An arginine juts from a helix of the target, restriction endonuclease subunit S from Pseudomonadota, offering a binder both a charged tip for hydrogen bonds and a long stem to lean against. Beside it lies a largely nonpolar patch bordered by charged residues.

The target sequence: MEVKPGYKQTEVGVIPEEWEVSSVGREYEIKLGKMLDAEKNAGVPKPYLGNRAVQWDRIDINDLPTVPMSRSDLDRFRLQKGDLLVCEGGEVGRATIWEAPLEECYYQKALHRLRPLHGFNSQLMAAFLRRWSDCGLLANYVTQTSIAHLPREKFMEVPMPVPPPPEQRAIATALSAASGCRKLH

The starting design, a 63-residue minibinder: MTVEEIFKEALKKYEKDGSGEEIIKEMGARFSKEEKEKYAEIIVDSNLSKDQKFNLILIIYMV

Modelled complex:
């Protein structure tokens, strides 16, 4: 297999020489949401996303359940605009960005919440997750019990390419145009 | 056949049954940065589904 000049073979495939290889855990802060506990469900009822609400490119907010949230829960599990939500169980890797359609919303343990540590483009990250899911590339990081799970510690280890910021923007622009948002020539 | 004609033919095959993906990947690996932008626009302007467009855009950028 011949690699074109200016490219290199890596664990994530053939990529341009100037790209770096990193890991999800190095590029993102990953935190799981609240686990429902029959013994300790006290607090103020708040809207709460489950993994079924998180679809590719949209979040279903119609008729969201409420879940009691303690003061600690409110600090720990509040979603912020731009957060990337990724299914931890069931449809592992299914992801979309929280665009803050509600002023206040929280999320369940079946979801990872990803916030960039170094400014990685989350639209591009969501597209990586889609491709990885479609190509079966997450399989080595999934724990199979009665259902498939992507534990936080394993998710952190997943390797990923890191284009320079101008190329991240170019790819994200093309992906946005493909979603039906018009782009100028 | 030009490079553009070859690429568009591969897109038609990909739309029909997913064949042609490897050709698109190989062509993408040879594209300059300017060519990647040009061919990403061609993908966007095609009749492919949104999922197909996302996949091929990532493929030509070697992701």
């Amino acid at each position: 297999m011949e690699v074109k000049p200016g490219y290199k073979q890596t664990e994530v495939g053939v990529i341009p020489e100037e790209w770096e290889v990193s890991s999800v855990g190095r590029e993102y802060e990953i935190k799981l949401g609240k686990m429902l506990d029959a013994e300790k469900n006290a607090g103020v009822p708040k809207p709460y996303l489950g993994n079924r609400a998180v679809q590719w490119d949209r979040i279903d907010i119609n008729d969201l359940p409420t879940v009691p949230m303690s003061r600690s829960d409110l600090d720990r599990f509040r979603l912020q605009k731009g957060d990337l939500l990724v299914c931890e169980g069931g449809e592992v890797g299914r992801a979309t960005i929280w665009e803050a359609p509600l002023e206040e919303c929280y999320y369940q343990k079946a979801l990872h919440r990803l916030r960039p540590l170094h400014g990685f483009n989350s639209q591009l990250m969501a597209a990586f997750l889609r491709r990885w899911s479609d190509c079966g590339l997450l399989a080595n990081y999934v724990t199979q019990t009665s259902i498939a799970h992507l534990p936080r510690e394993k998710f952190m280890e997943v390797p990923m390419p890191v284009p320079p910021p101008p190329e991240q923007r170019a790819i994200a622009t093309a992906l946005s145009a493909a979603s039906g948002c018009r782009k100028l020539h | 056949m030009t490079v553009e004609e070859i690429f568009k033919e591969a897109l038609k095959k990909y739309e029909k049954d997913g064949s042609g993906e490897e050709i698109i990947k190989e062509m993408g690996a040879r594209f300059s940065k300017e060519e990647k932008e040009k061919y990403a626009e061609i993908i966007v302007d095609s009749n492919l589904s949104k999922d197909q467009k996302f996949n091929l855009i990532l493929i030509i950028y070697m992701v």

All structures here are computed, and each effect on binding is a judgment drawn from a predicted interface, not a measurement.

That arginine is the target's Arg131. The binder's fourth helix lies across it and the neighboring patch, which includes Ala127, Phe128, Ile171 and Leu175, while the second and third helices reach the target's Lys4, Tyr7 and Glu18. Substitutions are always in the binder, and the partners a binder residue touches are always the target's. Each mutant is compared with the parent, the best design so far, and replaces it only by ranking better.

The first mutant is I57L+I59Q+Y61W, all on the fourth helix. In the parent, Ile57 rests on Ala174 and Leu175, Ile59 on Arg131, and Tyr61 on Ile171. The mutant ranks far worse. It cannot be placed reliably on the target, so no contact points to a culprit.

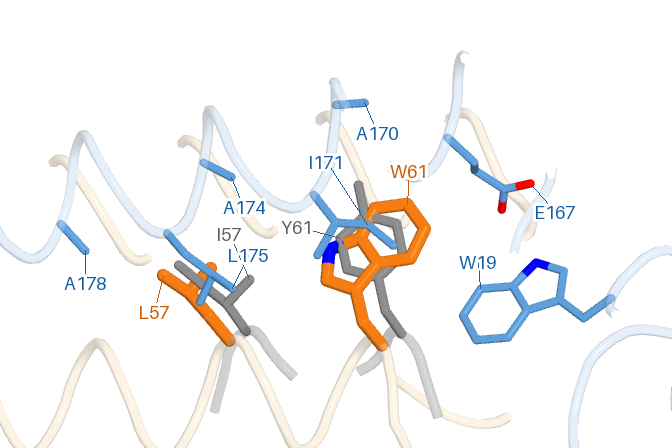
Y61W and I57L near the target's Ile171, Ala174 and Leu175, with old side chains gray, new ones orange and target residues blue. Here and below, any dashes link polar atoms that lie close in one sampled model; the text follows the consensus of the predictions, so the two can differ.

Y61F removes only the hydroxyl from the ring that covers Ile171. Predicted binding is reduced, and the binder's position becomes uncertain. The hydroxyl therefore seems to matter, although the parent's contacts do not show why.

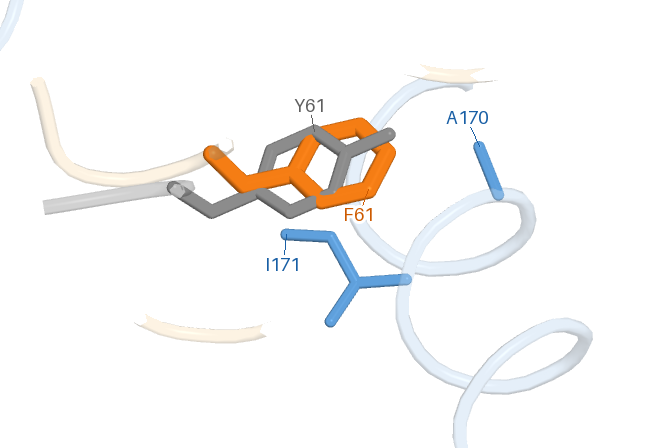
Y61F beside the target's Ala170 and Ile171.

K50Q+I59T+V63A alters Lys50, which pairs with the target's Asp57 and touches Ser179; Ile59, on Arg131; and the terminal Val63, on Trp19 and Phe128. This mutant ranks better and becomes the parent. Gln50 hydrogen-bonds to Arg130 and the Ser179 backbone, Thr59 hydrogen-bonds to Arg131, and Ala63 only grazes Tyr7 and Val14. Neutral polar groups may suit these arginines, but the substitutions' contributions cannot be separated.

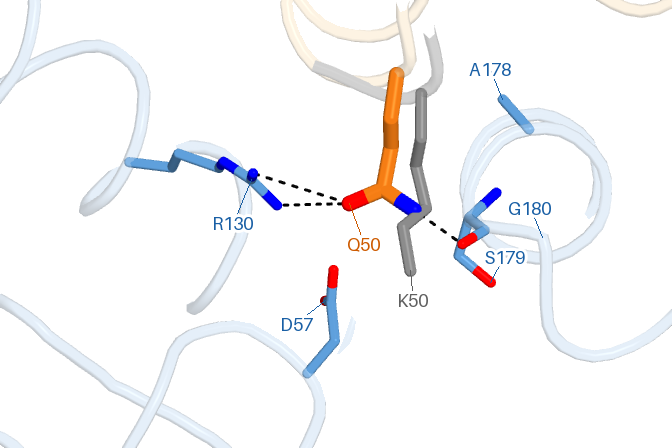
K50Q among the target's Asp57, Arg130 and Ser179.

In A29S+A40S+I57F, two lightly engaged alanines change, Ala29 near Lys4 and Tyr7 and Ala40 near Ala174, along with Ile57 on Ala174 and Leu175. Predicted binding is greatly reduced, and no dependable complex emerges. A phenyl ring may be too bulky here, or the serines may weaken their helices.

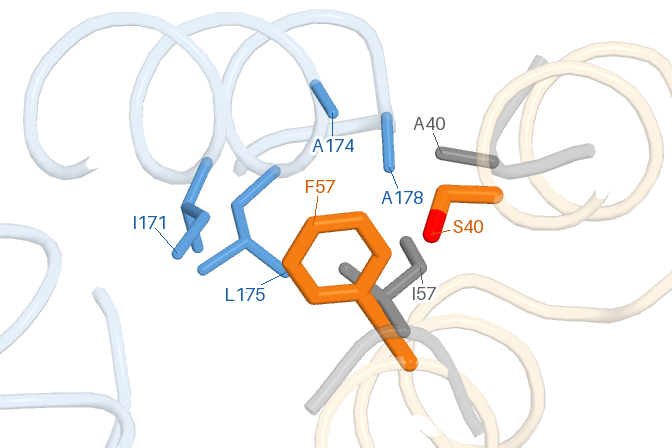
I57F and A40S facing the target's Ile171, Ala174, Leu175 and Ala178.

Q50Y+D51E+A63M replaces the hydrogen-bonding Gln50, the loosely engaged Ala63, and Asp51, which forms a salt bridge with Arg130 close to the like-charged Asp134. The result ranks far worse. Tyr50 lies on Ala178 and Ser179, and Met63 reaches Lys4, Tyr7 and Val14, but Glu51 finds no lasting partner. Losing both polar links to Arg130 may outweigh the added packing.

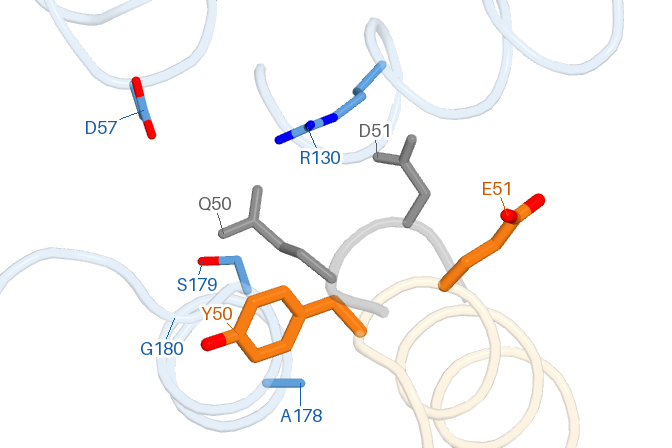
Q50Y and D51E near the target's Arg130, Ala178 and Ser179.

V44I+T59D+Y61K involves third-helix Val44, on Ala177 and Ala178; Thr59, bonded to Arg131; and Tyr61, now against Trp19, Glu167 and Ile171. Predicted binding is reduced. Asp59 and Lys61 form salt bridges with Arg131 and Glu167 respectively, but the binder shifts, Ile44 moves to Ala174, and Gln50 lets go of Ser179. New charge pairs apparently need not compensate for a disturbed fit.

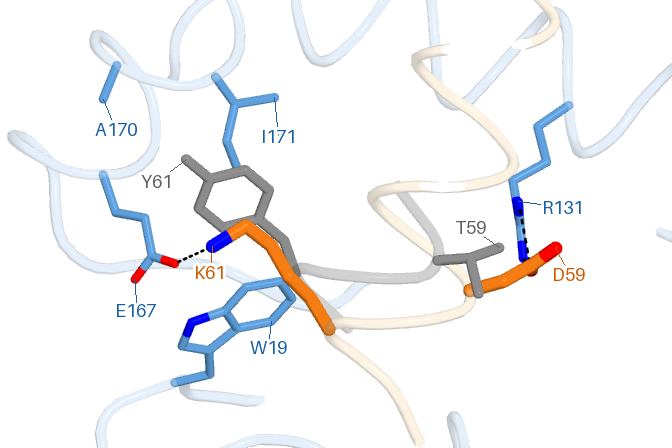
Y61K and T59D with the target's Trp19, Arg131, Glu167 and Ile171.

A29L+K36R+V44L enlarges Ala29, at the fringe by Lys4 and Tyr7; Lys36, hydrogen-bonded to Tyr7; and Val44, on its two alanines. It ranks far worse. Leu29 meets Val14, Arg36 adds salt bridges to Glu18 and Glu167, and Leu44 keeps both alanines, yet the binder's Phe54 leaves Ala178 and Ser179. The longer side chains may nudge the fourth helix out of place.

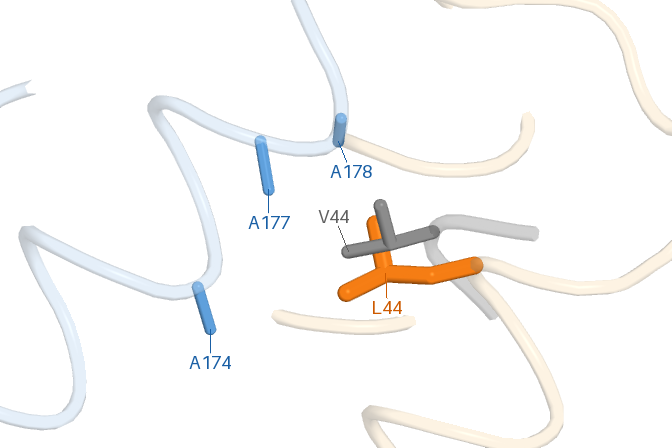
V44L against the target's Ala174, Ala177 and Ala178.

V44Y+F54H+L58F changes Val44 together with two central residues: Phe54, which touches Arg130, Leu175, Ala178 and Ser179, and Leu58, seated among Ala127, Phe128 and Arg131. Predicted binding is sharply reduced. With no trustworthy placement to inspect, crowding by the rings at 44 and 58 is only a plausible guess.

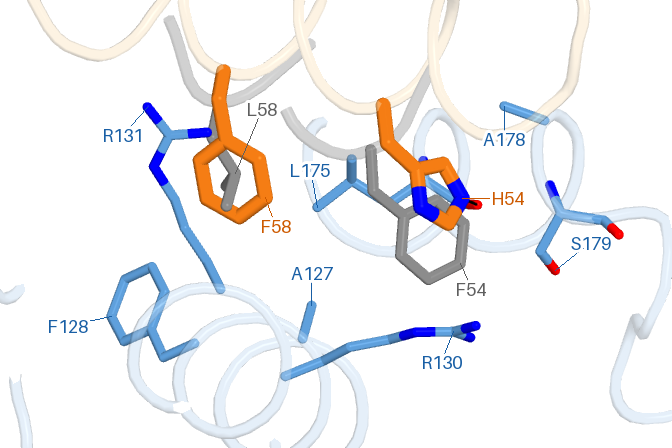
F54H and L58F by the target's Ala127, Phe128, Arg131 and Leu175.

Next, V44A+I57L+M62R trims Val44 on Ala177 and Ala178, reshapes Ile57 on Ala174 and Leu175, and puts a charge where Met62 touches Trp19. The mutant ranks far worse and has no well-defined binding position. Poorer nonpolar fit at 44 and 57 could be responsible, though no substitution is tested separately.

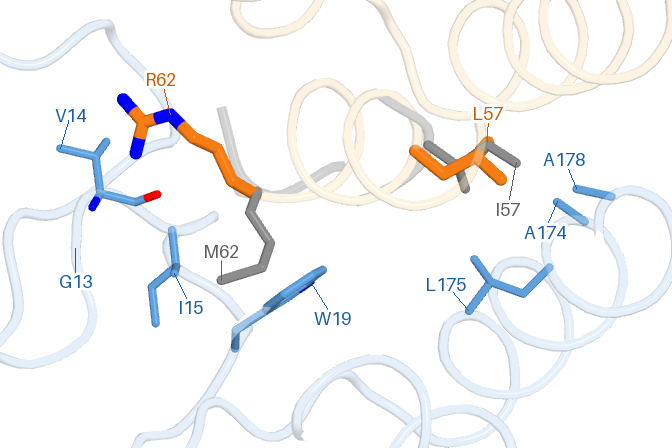
M62R and I57L, laid onto the parent's pose, near the target's Trp19, Ala174 and Leu175.

R30N+N55H exchanges Arg30, close to the similarly positive Lys4, and Asn55, which only brushes Arg131. Predicted binding is improved, and both substitutions are carried forward. Asn30 and the binder's Ala29 settle against Lys4, while His55 hydrogen-bonds to Arg131 through both backbone and side chain. Relief of repulsion, a closer hold on the arginine, or both could explain the gain.

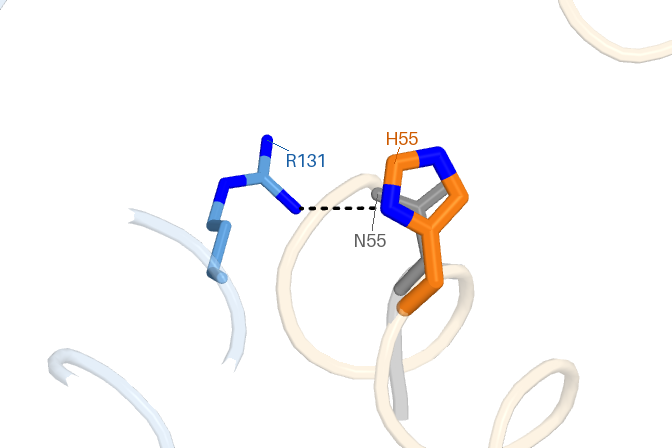
N55H beside the target's Arg131.

Q50H+L58E+A63G acts on Gln50, bonded to Arg130 and Ser179; Leu58, against Ala127, Phe128 and Arg131; and Ala63, near Tyr7 and Val14. It ranks far worse, with no convincing arrangement of the two chains. A likely cost is placing a carboxylate, which prefers water, on a nonpolar surface.

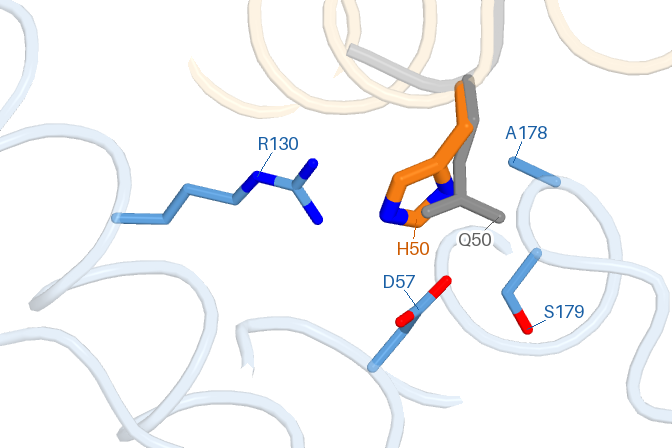
Q50H, laid onto the parent's pose, among the target's Asp57, Arg130 and Ser179.

K33W+L58H changes the same leucine along with Lys33, the salt-bridge partner of Glu18. Predicted binding is much reduced. Trp33 turns to Glu167 and Ile171, and His58 touches Arg131 and Leu175 but neither Ala127 nor Phe128. The binder also loses hydrogen bonds to Tyr7, so both the center and the polar rim probably suffer.

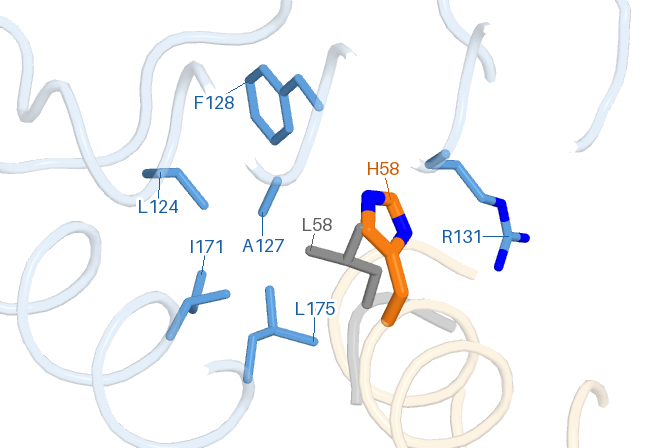
L58H with the target's Ala127, Phe128, Arg131 and Leu175.

With E37D+K53R+A63Q, the residues at issue are Glu37, scarcely reaching Ala170; Lys53, lying on Ala178; and Ala63, skimming Tyr7 and Val14. This combination ranks far worse. Asp37 has no stable partner, Arg53 bonds to the Ala178 backbone, and Gln63 meets Val14. Meanwhile Leu58 loses Ala127, Tyr61 loses Glu167, and His55 loses its backbone bond to Arg131, suggesting that changes at the edge can loosen the center.

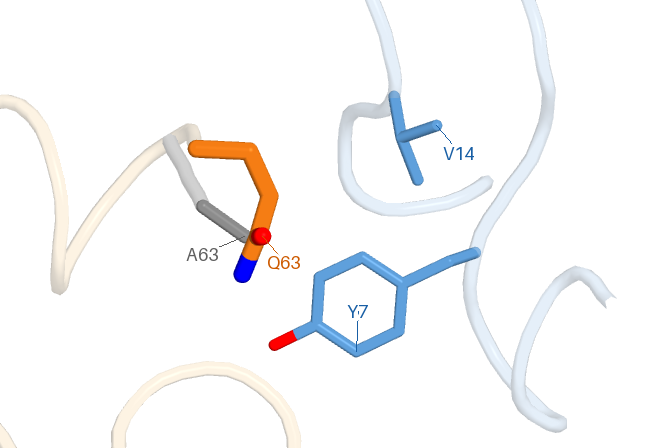
A63Q next to the target's Tyr7 and Val14.

D51H+F54E+M62R redistributes charge along the fourth helix. Beforehand, Asp51 pairs with Arg130, Phe54 covers Arg130, Leu175, Ala178 and Ser179, and Met62 touches Trp19 and Pro161. The mutant ranks better and takes over as parent. His51 leans on Arg130 and hydrogen-bonds to Asp134, while Arg62 lies along Ile15 and Trp19 and bonds to the Val12 backbone. Glu54 still touches Leu175, though it sits near the target's negative Asp57, and Gln50 loses its bond to Arg130. The new bonds presumably outweigh those costs. M62R also appeared in a far worse mutant, a reminder that a group's outcome is no verdict on each member.

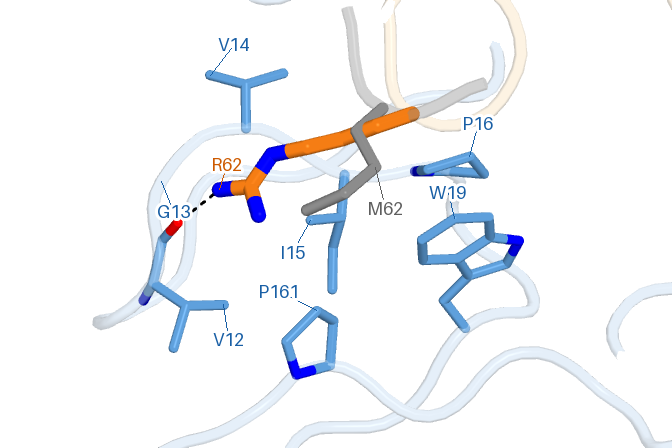
M62R among the target's Val12, Ile15, Trp19 and Pro161.

Q50Y now comes alone, replacing a glutamine that hydrogen-bonds to the target's Asp57 and touches Ser179. Predicted binding is improved, so the tyrosine stays. Its ring spans Ala178 and Ser179, and the binder's Glu54 gains contact with Ala127. Broader packing is the likely benefit. The earlier setback with Q50Y probably reflects its companion substitutions or the different parent.

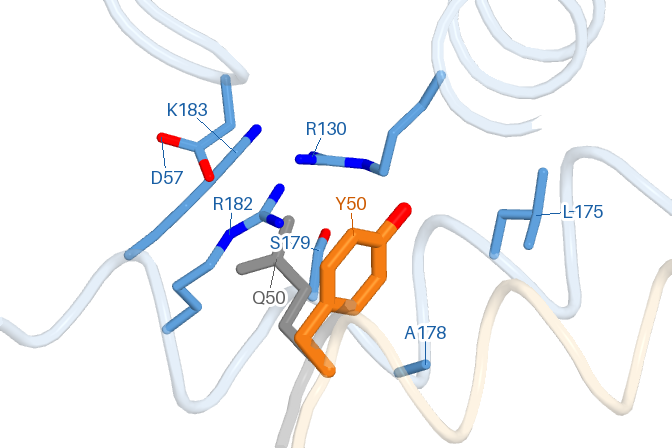
Q50Y near the target's Asp57, Ala178 and Ser179.

Y50K swaps that ring on Ala178 and Ser179 for the original lysine. The mutant ranks worse. Lys50 recovers its salt bridge with the target's Asp57 and keeps Ser179, but misses Ala178. Covering this end of the target helix seems to be worth more than an ion pair.

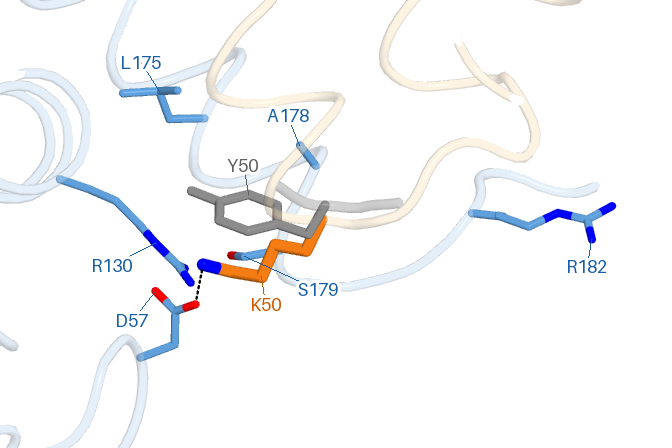
Y50K with the target's Asp57, Ala178 and Ser179.

Y50F+E54D+A63V modifies Tyr50, on Ala178 and Ser179; Glu54, which touches Ala127 and Leu175 and now pairs with Arg130; and Ala63, now resting on Tyr7. Predicted binding is greatly reduced. Phe50 leaves Ala178 for the target's Trp56, Asp57 and Arg130, Asp54 keeps the salt bridge but loses Ala127, and Val63 turns toward Trp19, Phe128 and Arg131. The binder's Lys36 also loses Tyr7, so these conservative changes together appear to unsettle distant contacts.

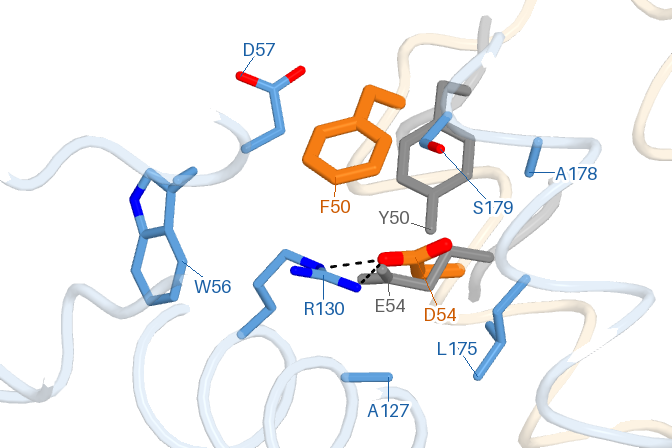
Y50F and E54D among the target's Trp56, Asp57, Ala127 and Arg130.

The best design overall is the mutant made by Q50Y alone. Relative to the starting design it carries R30N+K50Y+D51H+F54E+N55H+I59T+M62R+V63A and ranks far better, and its interface is predicted with confidence.

Its sequence: MTVEEIFKEALKKYEKDGSGEEIIKEMGANFSKEEKEKYAEIIVDSNLSYHQKEHLILTIYRA

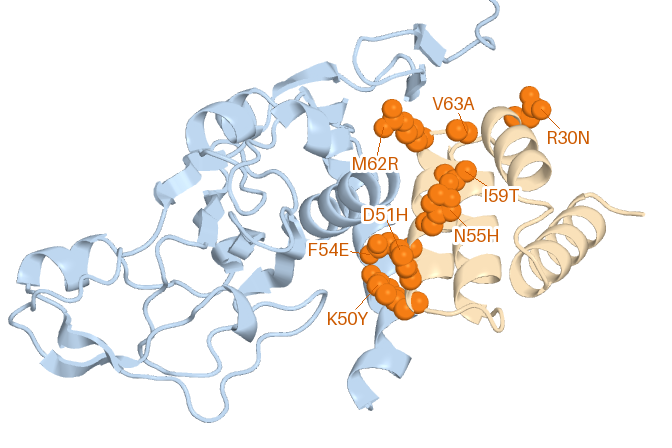
The final complex, with the target pale blue, the binder pale orange and side chains that differ from the start as orange spheres.

For this target, the predictions favor a binder with a compact aliphatic center: Leu58 against Ala127, Phe128 and Arg131, Ile57 against Ala174 and Leu175, and Val44 against Ala174, Ala177 and Ala178. Every mutant that changes these residues ranks worse, though always with other substitutions present. The most direct evidence supports the binder's two flanking tyrosines. Tyr50, on Ala178 and Ser179, outranks glutamine and lysine, and Tyr61, on Glu167 and Ile171, outranks phenylalanine.

Around that center, the predictions favor polar side chains that hydrogen-bond or pair charges, often while also packing: His55 and Thr59 at Arg131, His51 at Arg130 and Asp134, Glu54 between Leu175 and Arg130, and Arg62 along Trp19 to the Val12 backbone. These are supported only in combination, as are a neutral Asn30 beside Lys4 and a small Ala63 by Tyr7. On the rim, the binder's Lys33 and Lys36 retain their links to Glu18 and Tyr7. The modelled outcomes argue against charge or rings at binder position 58, extra bulk at 44, 57 or 63, and salt bridges gained at the expense of existing packing.